User: The target is the DUF1036 domain-containing protein from Bacillus, or possibly one domain of it.

Target sequence: MPLHFRNDTGKTIWLAIGYSDNNCTNDPWRKEGWWKINPRSNVTVYTGPTKNRYFYYYAYTTNHENVWNGNYQVDLPSHVFSRCWSEPGGERVGMKELRATADDYTMELYIK

Starting minibinder sequence: MDETLEEFLEFLEEFYEAYAAAEDREEADEVMAEYFRRVPDLDDEEQQIYRAFVRALDREVFQ

Computed backbone of the complex, before any changes:
Amino acid sequence: MPLHFRNDTGKTIWLAIGYSDNNCTNDPWRKEGWWKINPRSNVTVYTGPTKNRYFYYYAYTTNHENVWNGNYQVDLPSHVFSRCWSEPGGERVGMKELRATADDYTMELYIK
Amino acid sequence: MDETLEEFLEFLEEFYEAYAAAEDREEADEVMAEYFRRVPDLDDEEQQIYRAFVRALDREVFQ
Repeated sequence: MPLHFRNDTGKTIWLAIGYSDNNCTNDPWRKEGWWKINPRSNVTVYTGPTKNRYFYYYAYTTNHENVWNGNYQVDLPSHVFSRCWSEPGGERVGMKELRATADDYTMELYIK
Repeated sequence: MDETLEEFLEFLEEFYEAYAAAEDREEADEVMAEYFRRVPDLDDEEQQIYRAFVRALDREVFQ
């Protein structure tokens, strides 16, 4: 069941995600970006099982005025990508962890 | 067919041809960067097609 991200701001959000992928042999996680989320809109970023699973994300508003980051370090290219987590290249950032507690899970991004 | 969707599919075809011509990962990344700058605004359906397309490029041309 899908994972969605909702942009609850008036700004454009750029989003990268991490999810479990057994096709990645060194570290069984995949990273993907960049999803553009228009103001007050959402996007479906993952269509597989969500309930009780862990996902990772890094997001920023245009000009990096607002950033959603955390402690899970990863290299993210500045261009569109879908790669295994351990692949080097790009800017090293910290992703935030989330645990999807339901099927059809939405993570809301807002400015406090 | 929606003209906007047709334009998007032509963009993907051009992208694929450039990516398939790349000789190594560095050249492929340059193609990714070029076509990321050129990506139009996408509706929900186009976004899903685009993401599936990007995953397929990475898996089928380079491992």

All structures and binding effects here are computed by a model rather than measured.

The first step puts tyrosine in place of the binder's Asp29. That would impair recognition of the target. True?

Model: True, recognition is predicted to be impaired. The change swaps a small acid in helix 2 for a bulky aromatic. Neither version has a reliably modelled position on the target, so contacts cannot explain the drop. The starting design remains the baseline.

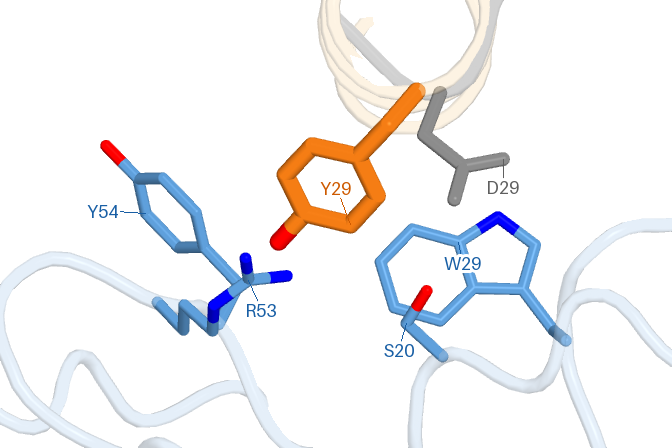
Tyrosine in place of Asp29 near target Trp29, Arg53 and Tyr54, with the old binder laid onto the new pose, the old side chain gray, the new one orange and target residues blue. Only one of the repeated predictions is pictured each time, with dashes for its possible hydrogen bonds; the description keeps to bonds found in a majority of the models.

User: If the binder carried tyrosine in place of Arg51, would its binding get stronger?

Model: No, predicted binding stays about the same. Unlike the baseline, though, this variant settles into a defined position. From helix 3, Tyr51 lies against target Gly33, Trp34, Trp35 and Val80 and hydrogen bonds to the backbone of the first two. A ring plausibly suits that largely nonpolar patch, but with no clear gain, the change is not kept.

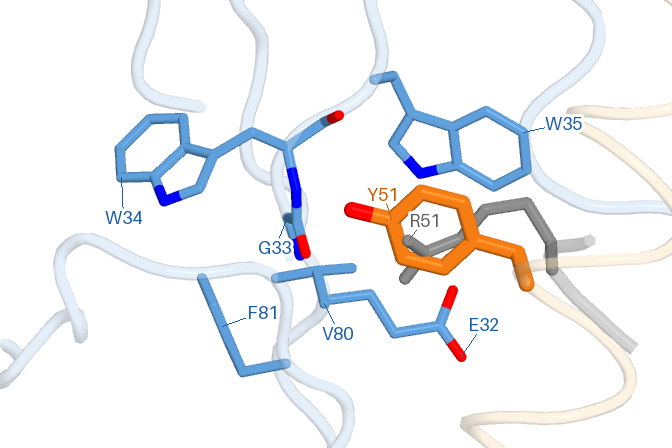
Tyrosine in place of Arg51, beside target Gly33, Trp34, Trp35 and Val80.

User: What is the expected affinity change with leucine in place of the binder's Phe36?

Model: A predicted decrease. Leucine keeps this helix 2 position hydrophobic but gives up the broad, flat ring. That surface may matter, although neither version docks reliably enough to show how. Phe36 stays.

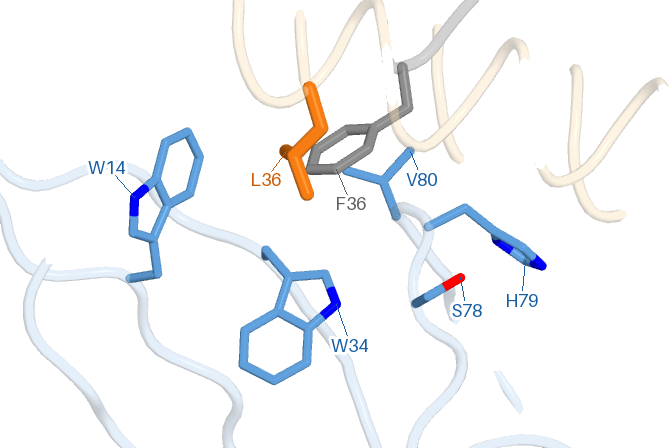
Leucine in place of Phe36, with target Trp14, Trp34, His79 and Val80.

User: Would histidine in place of the binder's Arg59 disrupt binding?

Model: No, binding looks undisturbed in the prediction. A long, positive side chain in helix 3 becomes a shorter, mostly neutral ring. The docking is uncertain both before and after, and the baseline keeps its arginine.

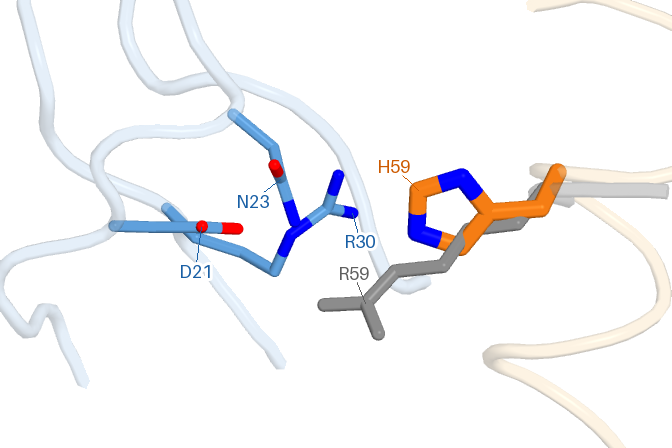
Histidine in place of Arg59, with target Asp21, Asn23 and Arg30.

User: Suppose tryptophan goes in place of the binder's Val54. What happens to binding?

Model: Predicted binding decreases. Tryptophan adds considerable bulk to helix 3, but without a dependable placement for either design, there is no telling whether crowding is the cause. The change is dropped.

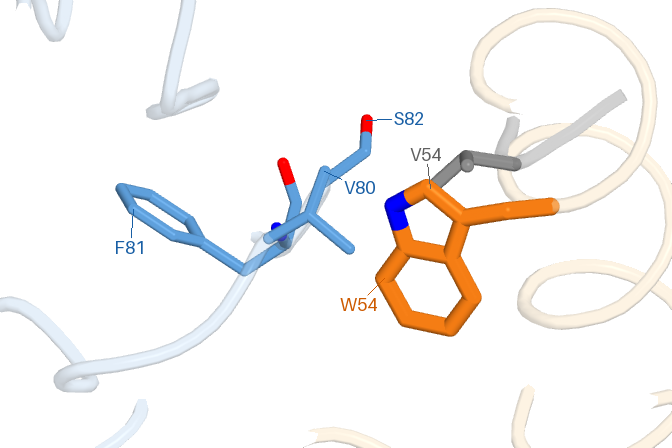
Tryptophan in place of Val54, beside target Val80, Phe81 and Ser82.

User: Consider tryptophan in place of the binder's Asp58. Does it raise, lower or preserve binding?

Model: It lowers predicted binding. This helix 3 position loses a negative charge and gains a large ring, and either could be responsible. The model still finds no convincing fit, and Asp58 is retained.

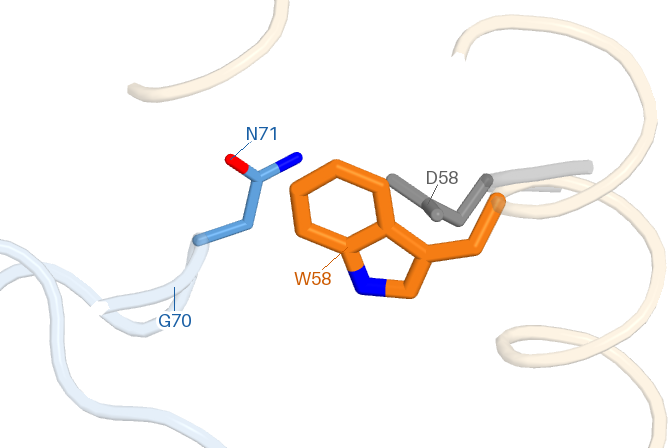
Tryptophan in place of Asp58 near target Gly70 and Asn71, with the old binder laid onto the new pose.

User: Lysine in place of the binder's Arg55 would impair recognition. True?

Model: Not true; predicted recognition stays steady. Both residues give helix 3 a long, positive side chain, so the chemistry changes little. Neither design has contacts firm enough to compare, and the baseline stands.

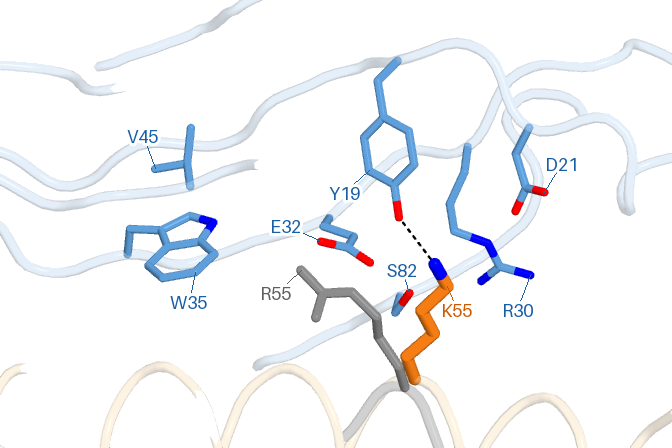
Lysine in place of Arg55, with target Asp21, Arg30, Glu32 and Ser82.

User: If the binder carried phenylalanine in place of Tyr50, would it bind more strongly?

Model: No, binding is expected to stay about the same. The ring in helix 3 remains and only its hydroxyl goes. The binder's placement is still unresolved, so this says little about the hydroxyl's role. Tyr50 stays.

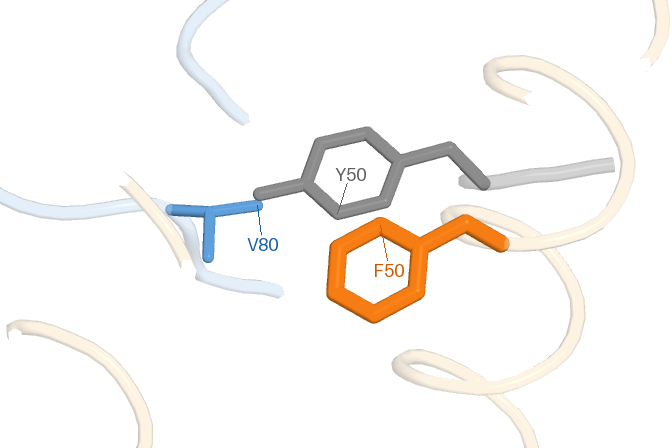
Phenylalanine in place of Tyr50, near target Val80.

User: What is the expected affinity change for a binder with both arginine in place of Ala20 and glutamate in place of Asp58?

Model: A predicted increase, and the previously unsettled binder now docks in a defined way. Glu58 rests against target Ser82 and Arg83, hydrogen bonds to the Ser82 backbone and forms a salt bridge with Arg83. Arg20, in helix 1, makes no lasting contact with the target. The extra reach of glutamate is an appealing explanation, but this step cannot divide the credit. Both changes enter the new baseline.

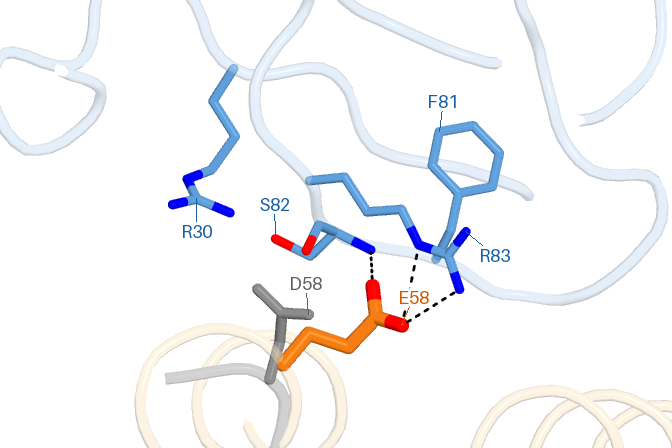
Glutamate in place of Asp58, with target Phe81, Ser82 and Arg83.

User: Would asparagine in place of the binder's Asp44, together with aspartate in place of its Arg51, disrupt binding?

Model: Yes, predicted binding is severely disrupted. In the baseline, these helix 3 residues have unequal roles. Asp44 only grazes target Asn42, while Arg51 lies against target Gly33 and Trp35 and hydrogen bonds to the backbone of Gly33 and Phe81. The variant loses its defined docking. A short acid could neither donate those bonds nor cover that surface, which makes Asp51 the likelier cause, though Asn44 may contribute. Neither is kept.

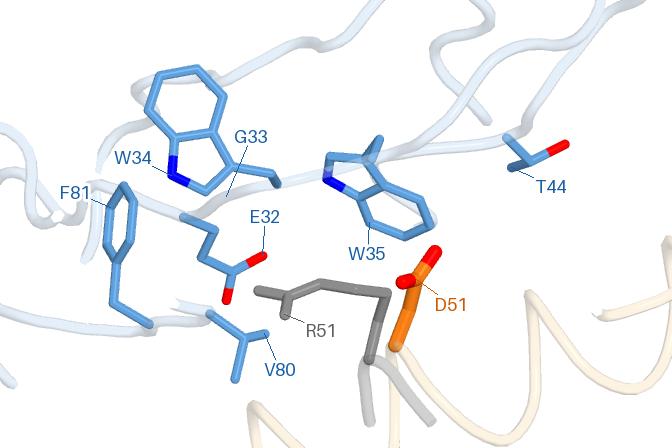
Aspartate in place of Arg51 near target Glu32, Gly33, Trp35 and Phe81, with the variant laid onto the earlier design's pose.

User: Say arginine goes in place of the binder's Glu17. What happens to binding?

Model: Predicted binding stays put. Neither side chain keeps up any contact with the target from this spot in helix 1, which probably explains why reversing the charge matters so little. The baseline is unchanged.

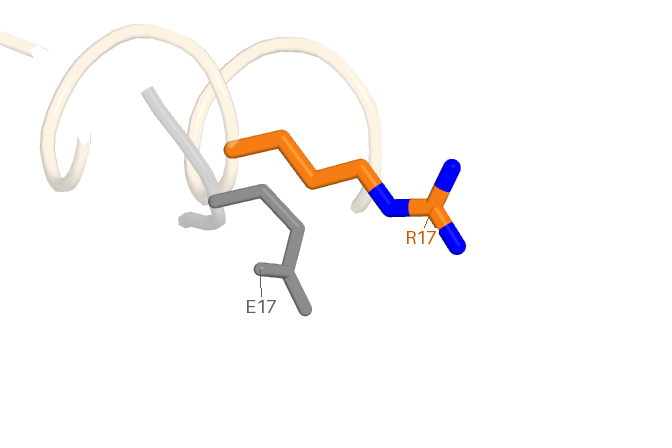
Arginine in place of Glu17, with no target residue close enough to be drawn.

User: Consider tyrosine in place of the binder's Asp29 again, now on the current baseline. Does it raise, lower or preserve binding?

Model: It sharply lowers predicted binding. Here Asp29 forms a salt bridge with target Arg83, the same residue that binder Glu58 engages. Neutral tyrosine cannot supply that charge pairing, and the variant has no reliable placement. Tyrosine has fared worse in both settings, suggesting that a small acid suits the position. Asp29 stays.

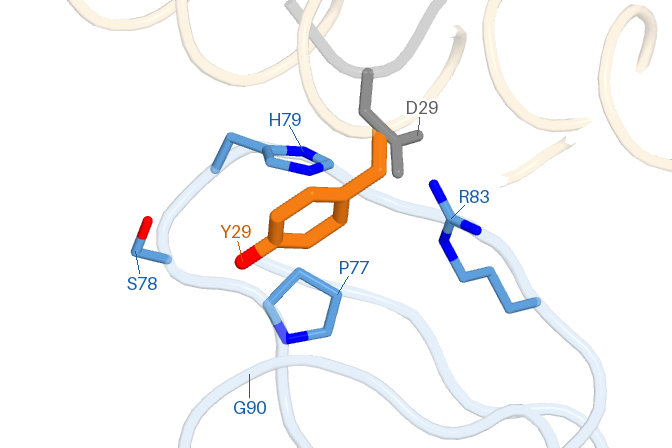
Tyrosine in place of Asp29, with target Ser78, His79 and Arg83.

User: Glutamate in place of the binder's Arg59 would impair recognition. True?

Model: Not true; recognition holds steady in the prediction. Arg59 forms a salt bridge with target Asp21 but also rests against the like-charged target Arg30. Glu59 pairs with Arg30 instead, while binder Arg55 takes over both the Asp21 bridge and the awkward closeness to Arg30. Binder Met32 also loses contact with target Val80. The charge interactions seem to be redistributed with no net benefit, and the change is not adopted.

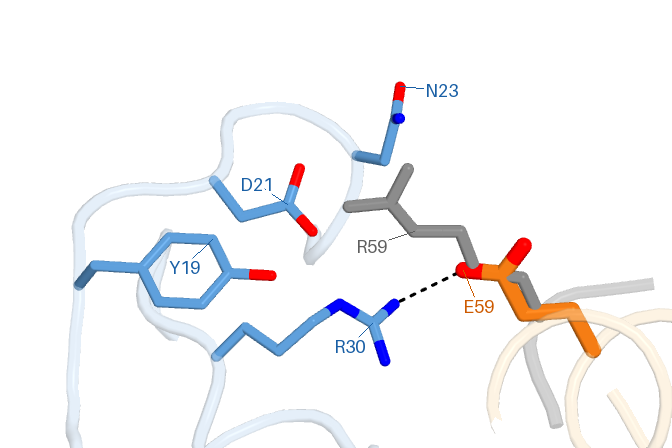
Glutamate in place of Arg59, with target Asp21 and Arg30.

User: If this baseline carried tryptophan in place of Val54, would its binding get stronger?

Model: No, modelled binding stays about the same. Val54 touches target Val80 and Phe81, and tryptophan extends that contact to Ser82. Elsewhere, binder Asp29 gains a hydrogen bond to target His79, and binder Arg51 gains a salt bridge to target Glu32 and a hydrogen bond to the Trp34 backbone.

Against that, binder Phe36 and Gln48 lose contact with target Trp34 and Thr44 respectively, and binder Glu58 loses its bond to the Ser82 backbone. The gains and losses may cancel. Extra bulk has helped in neither setting, so valine remains.

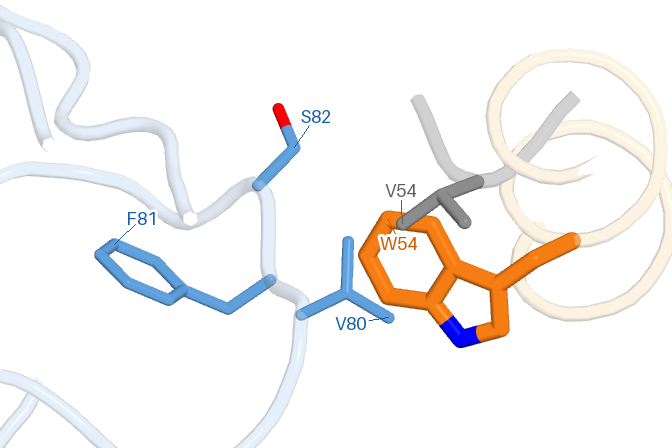
Tryptophan in place of Val54 on the updated baseline, beside target Val80, Phe81 and Ser82.

User: What is the expected affinity change with leucine in place of the binder's Met32?

Model: A predicted increase. Met32, in helix 2, lies against His79 and Val80 in a target loop, whereas Leu32 touches only His79. Binder Arg51 shifts onto Val80, giving up its contact with target Gly33 and its hydrogen bonds to the Gly33 and Phe81 backbone. These contacts do not readily explain the gain, though the less flexible leucine may help steady the helix. Leu32 joins the baseline.

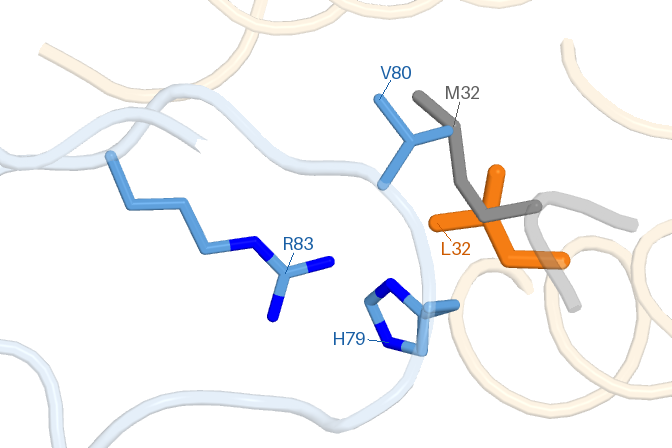
Leucine in place of Met32, with target His79, Val80 and Arg83.

User: Would leucine in place of the binder's Phe36, combined with serine in place of its Glu58, disrupt binding?

Model: Yes, the prediction shows a large loss. In the baseline, Phe36 sits against target Ser78 and His79. Glu58 runs along target Phe81, Ser82 and Arg83, with its backbone hydrogen bond to Ser82 and salt bridge to Arg83. The variant no longer docks reliably. Leucine offers less surface, and serine lacks both reach and charge. Leu36 alone weakened the starting design's predicted binding, so both changes could be involved. Both are discarded.

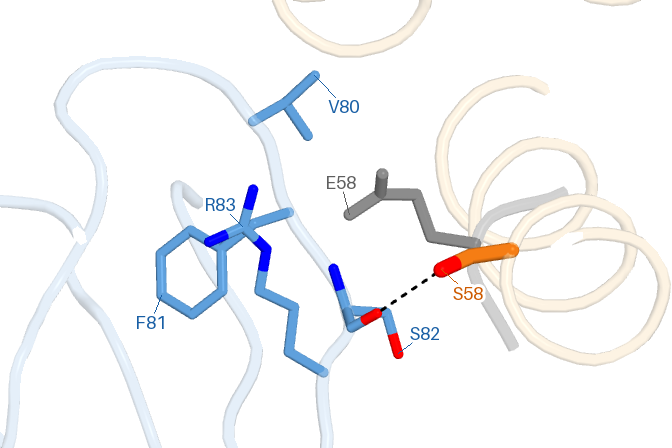
Serine in place of Glu58, with target Phe81, Ser82 and Arg83.

User: Suppose the only change is aspartate in place of the binder's Glu58. What happens to binding?

Model: Predicted binding decreases. Yet Asp58 keeps the contacts with target Phe81, Ser82 and Arg83, including the hydrogen bond and salt bridge, and binder Arg59 even gains a hydrogen bond to target Tyr19. The contacts alone do not account for the drop; perhaps the shorter side chain makes them with poorer geometry. This step does isolate a preference for glutamate, supporting its part in the earlier paired gain. Glu58 stays.

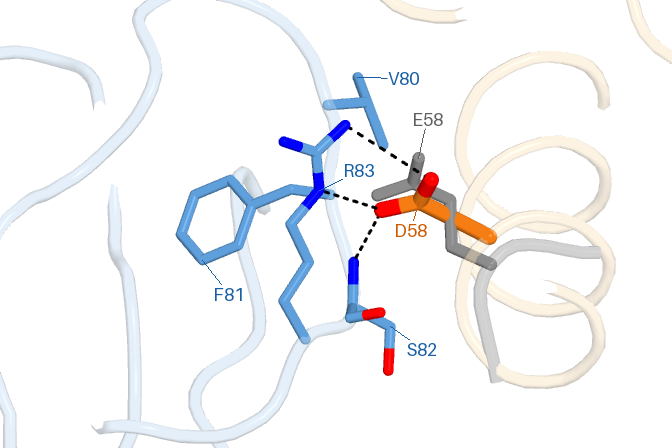
Aspartate in place of Glu58, with target Phe81, Ser82 and Arg83.

User: Consider phenylalanine in place of the binder's Arg51. Does it raise, lower or preserve binding?

Model: It raises predicted binding by a large margin. In this baseline, Arg51 touches target Trp14 and Val80 and hydrogen bonds to the Trp34 backbone. Phe51 gives up that bond and the Trp14 contact, but nestles against target Glu32, Gly33, Trp34, Trp35 and Val80. Binder Asp44 also gains contact with target Val43 and a hydrogen bond to the Thr44 backbone.

Glycine has no side chain, so a flat ring can probably lie close to the strand there, among hydrophobic neighbors, without burying a charge. Tyrosine reached much the same patch in the starting design with no clear gain, so the benefit may depend on the other changes or on the absence of a hydroxyl. Phe51 is kept.

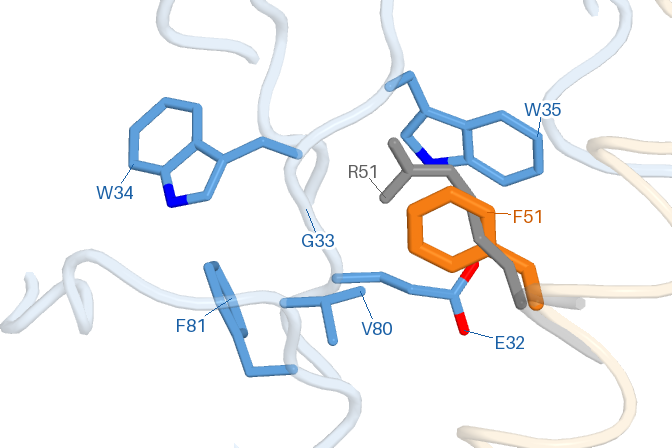
Phenylalanine in place of Arg51 beside target Glu32, Gly33, Trp34, Trp35 and Val80, with the old binder laid onto the new pose.

User: Which design comes out best overall, and what does this target want from a binder?

Model: The best carries Arg20, Leu32, Phe51 and Glu58. It is predicted to bind far better than the starting design, with a confidently modelled interface.

Final sequence: MDETLEEFLEFLEEFYEAYRAAEDREEADEVLAEYFRRVPDLDDEEQQIYFAFVRALEREVFQ

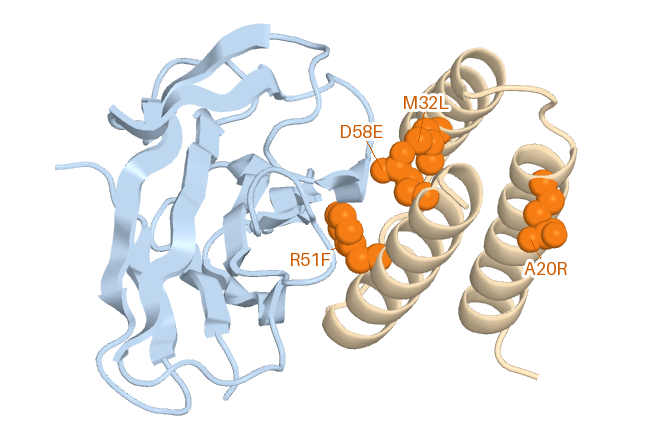
The whole final complex, with the target pale blue, the binder pale orange and the side chains that differ from the start shown as orange spheres.

The predictions favor a hydrophobic center supplied by helices 2 and 3. Binder position 51 does best with phenylalanine on the target patch around Gly33, Trp34, Trp35 and Val80. Position 36 favors its ring, which in the final model touches target Trp14, Trp34, His79 and Val80. Leucine is preferred to methionine at 32, against target His79 and Val80. Binder Tyr50 and Val54 also meet Val80, and enlarging position 54 brings no benefit.

Beside that center, the predictions favor two acids facing target Arg83: aspartate at binder position 29 and the longer glutamate at 58, which also bonds to the target's Ser82 backbone. Other modelled polar contacts include binder Asp44 with target Thr44, and salt bridges from binder Arg25, Asp41, Arg55 and Arg59 to target Glu87, Lys36, Glu32 and Asp21 respectively. Their individual value is less certain, and binder positions 17 and 59 tolerate charge reversal.

The predictions argue against tyrosine at binder position 29, leucine at 36, a shorter or bulky aromatic side chain at 58, and probably an acid at 51, although that was tested only alongside another change.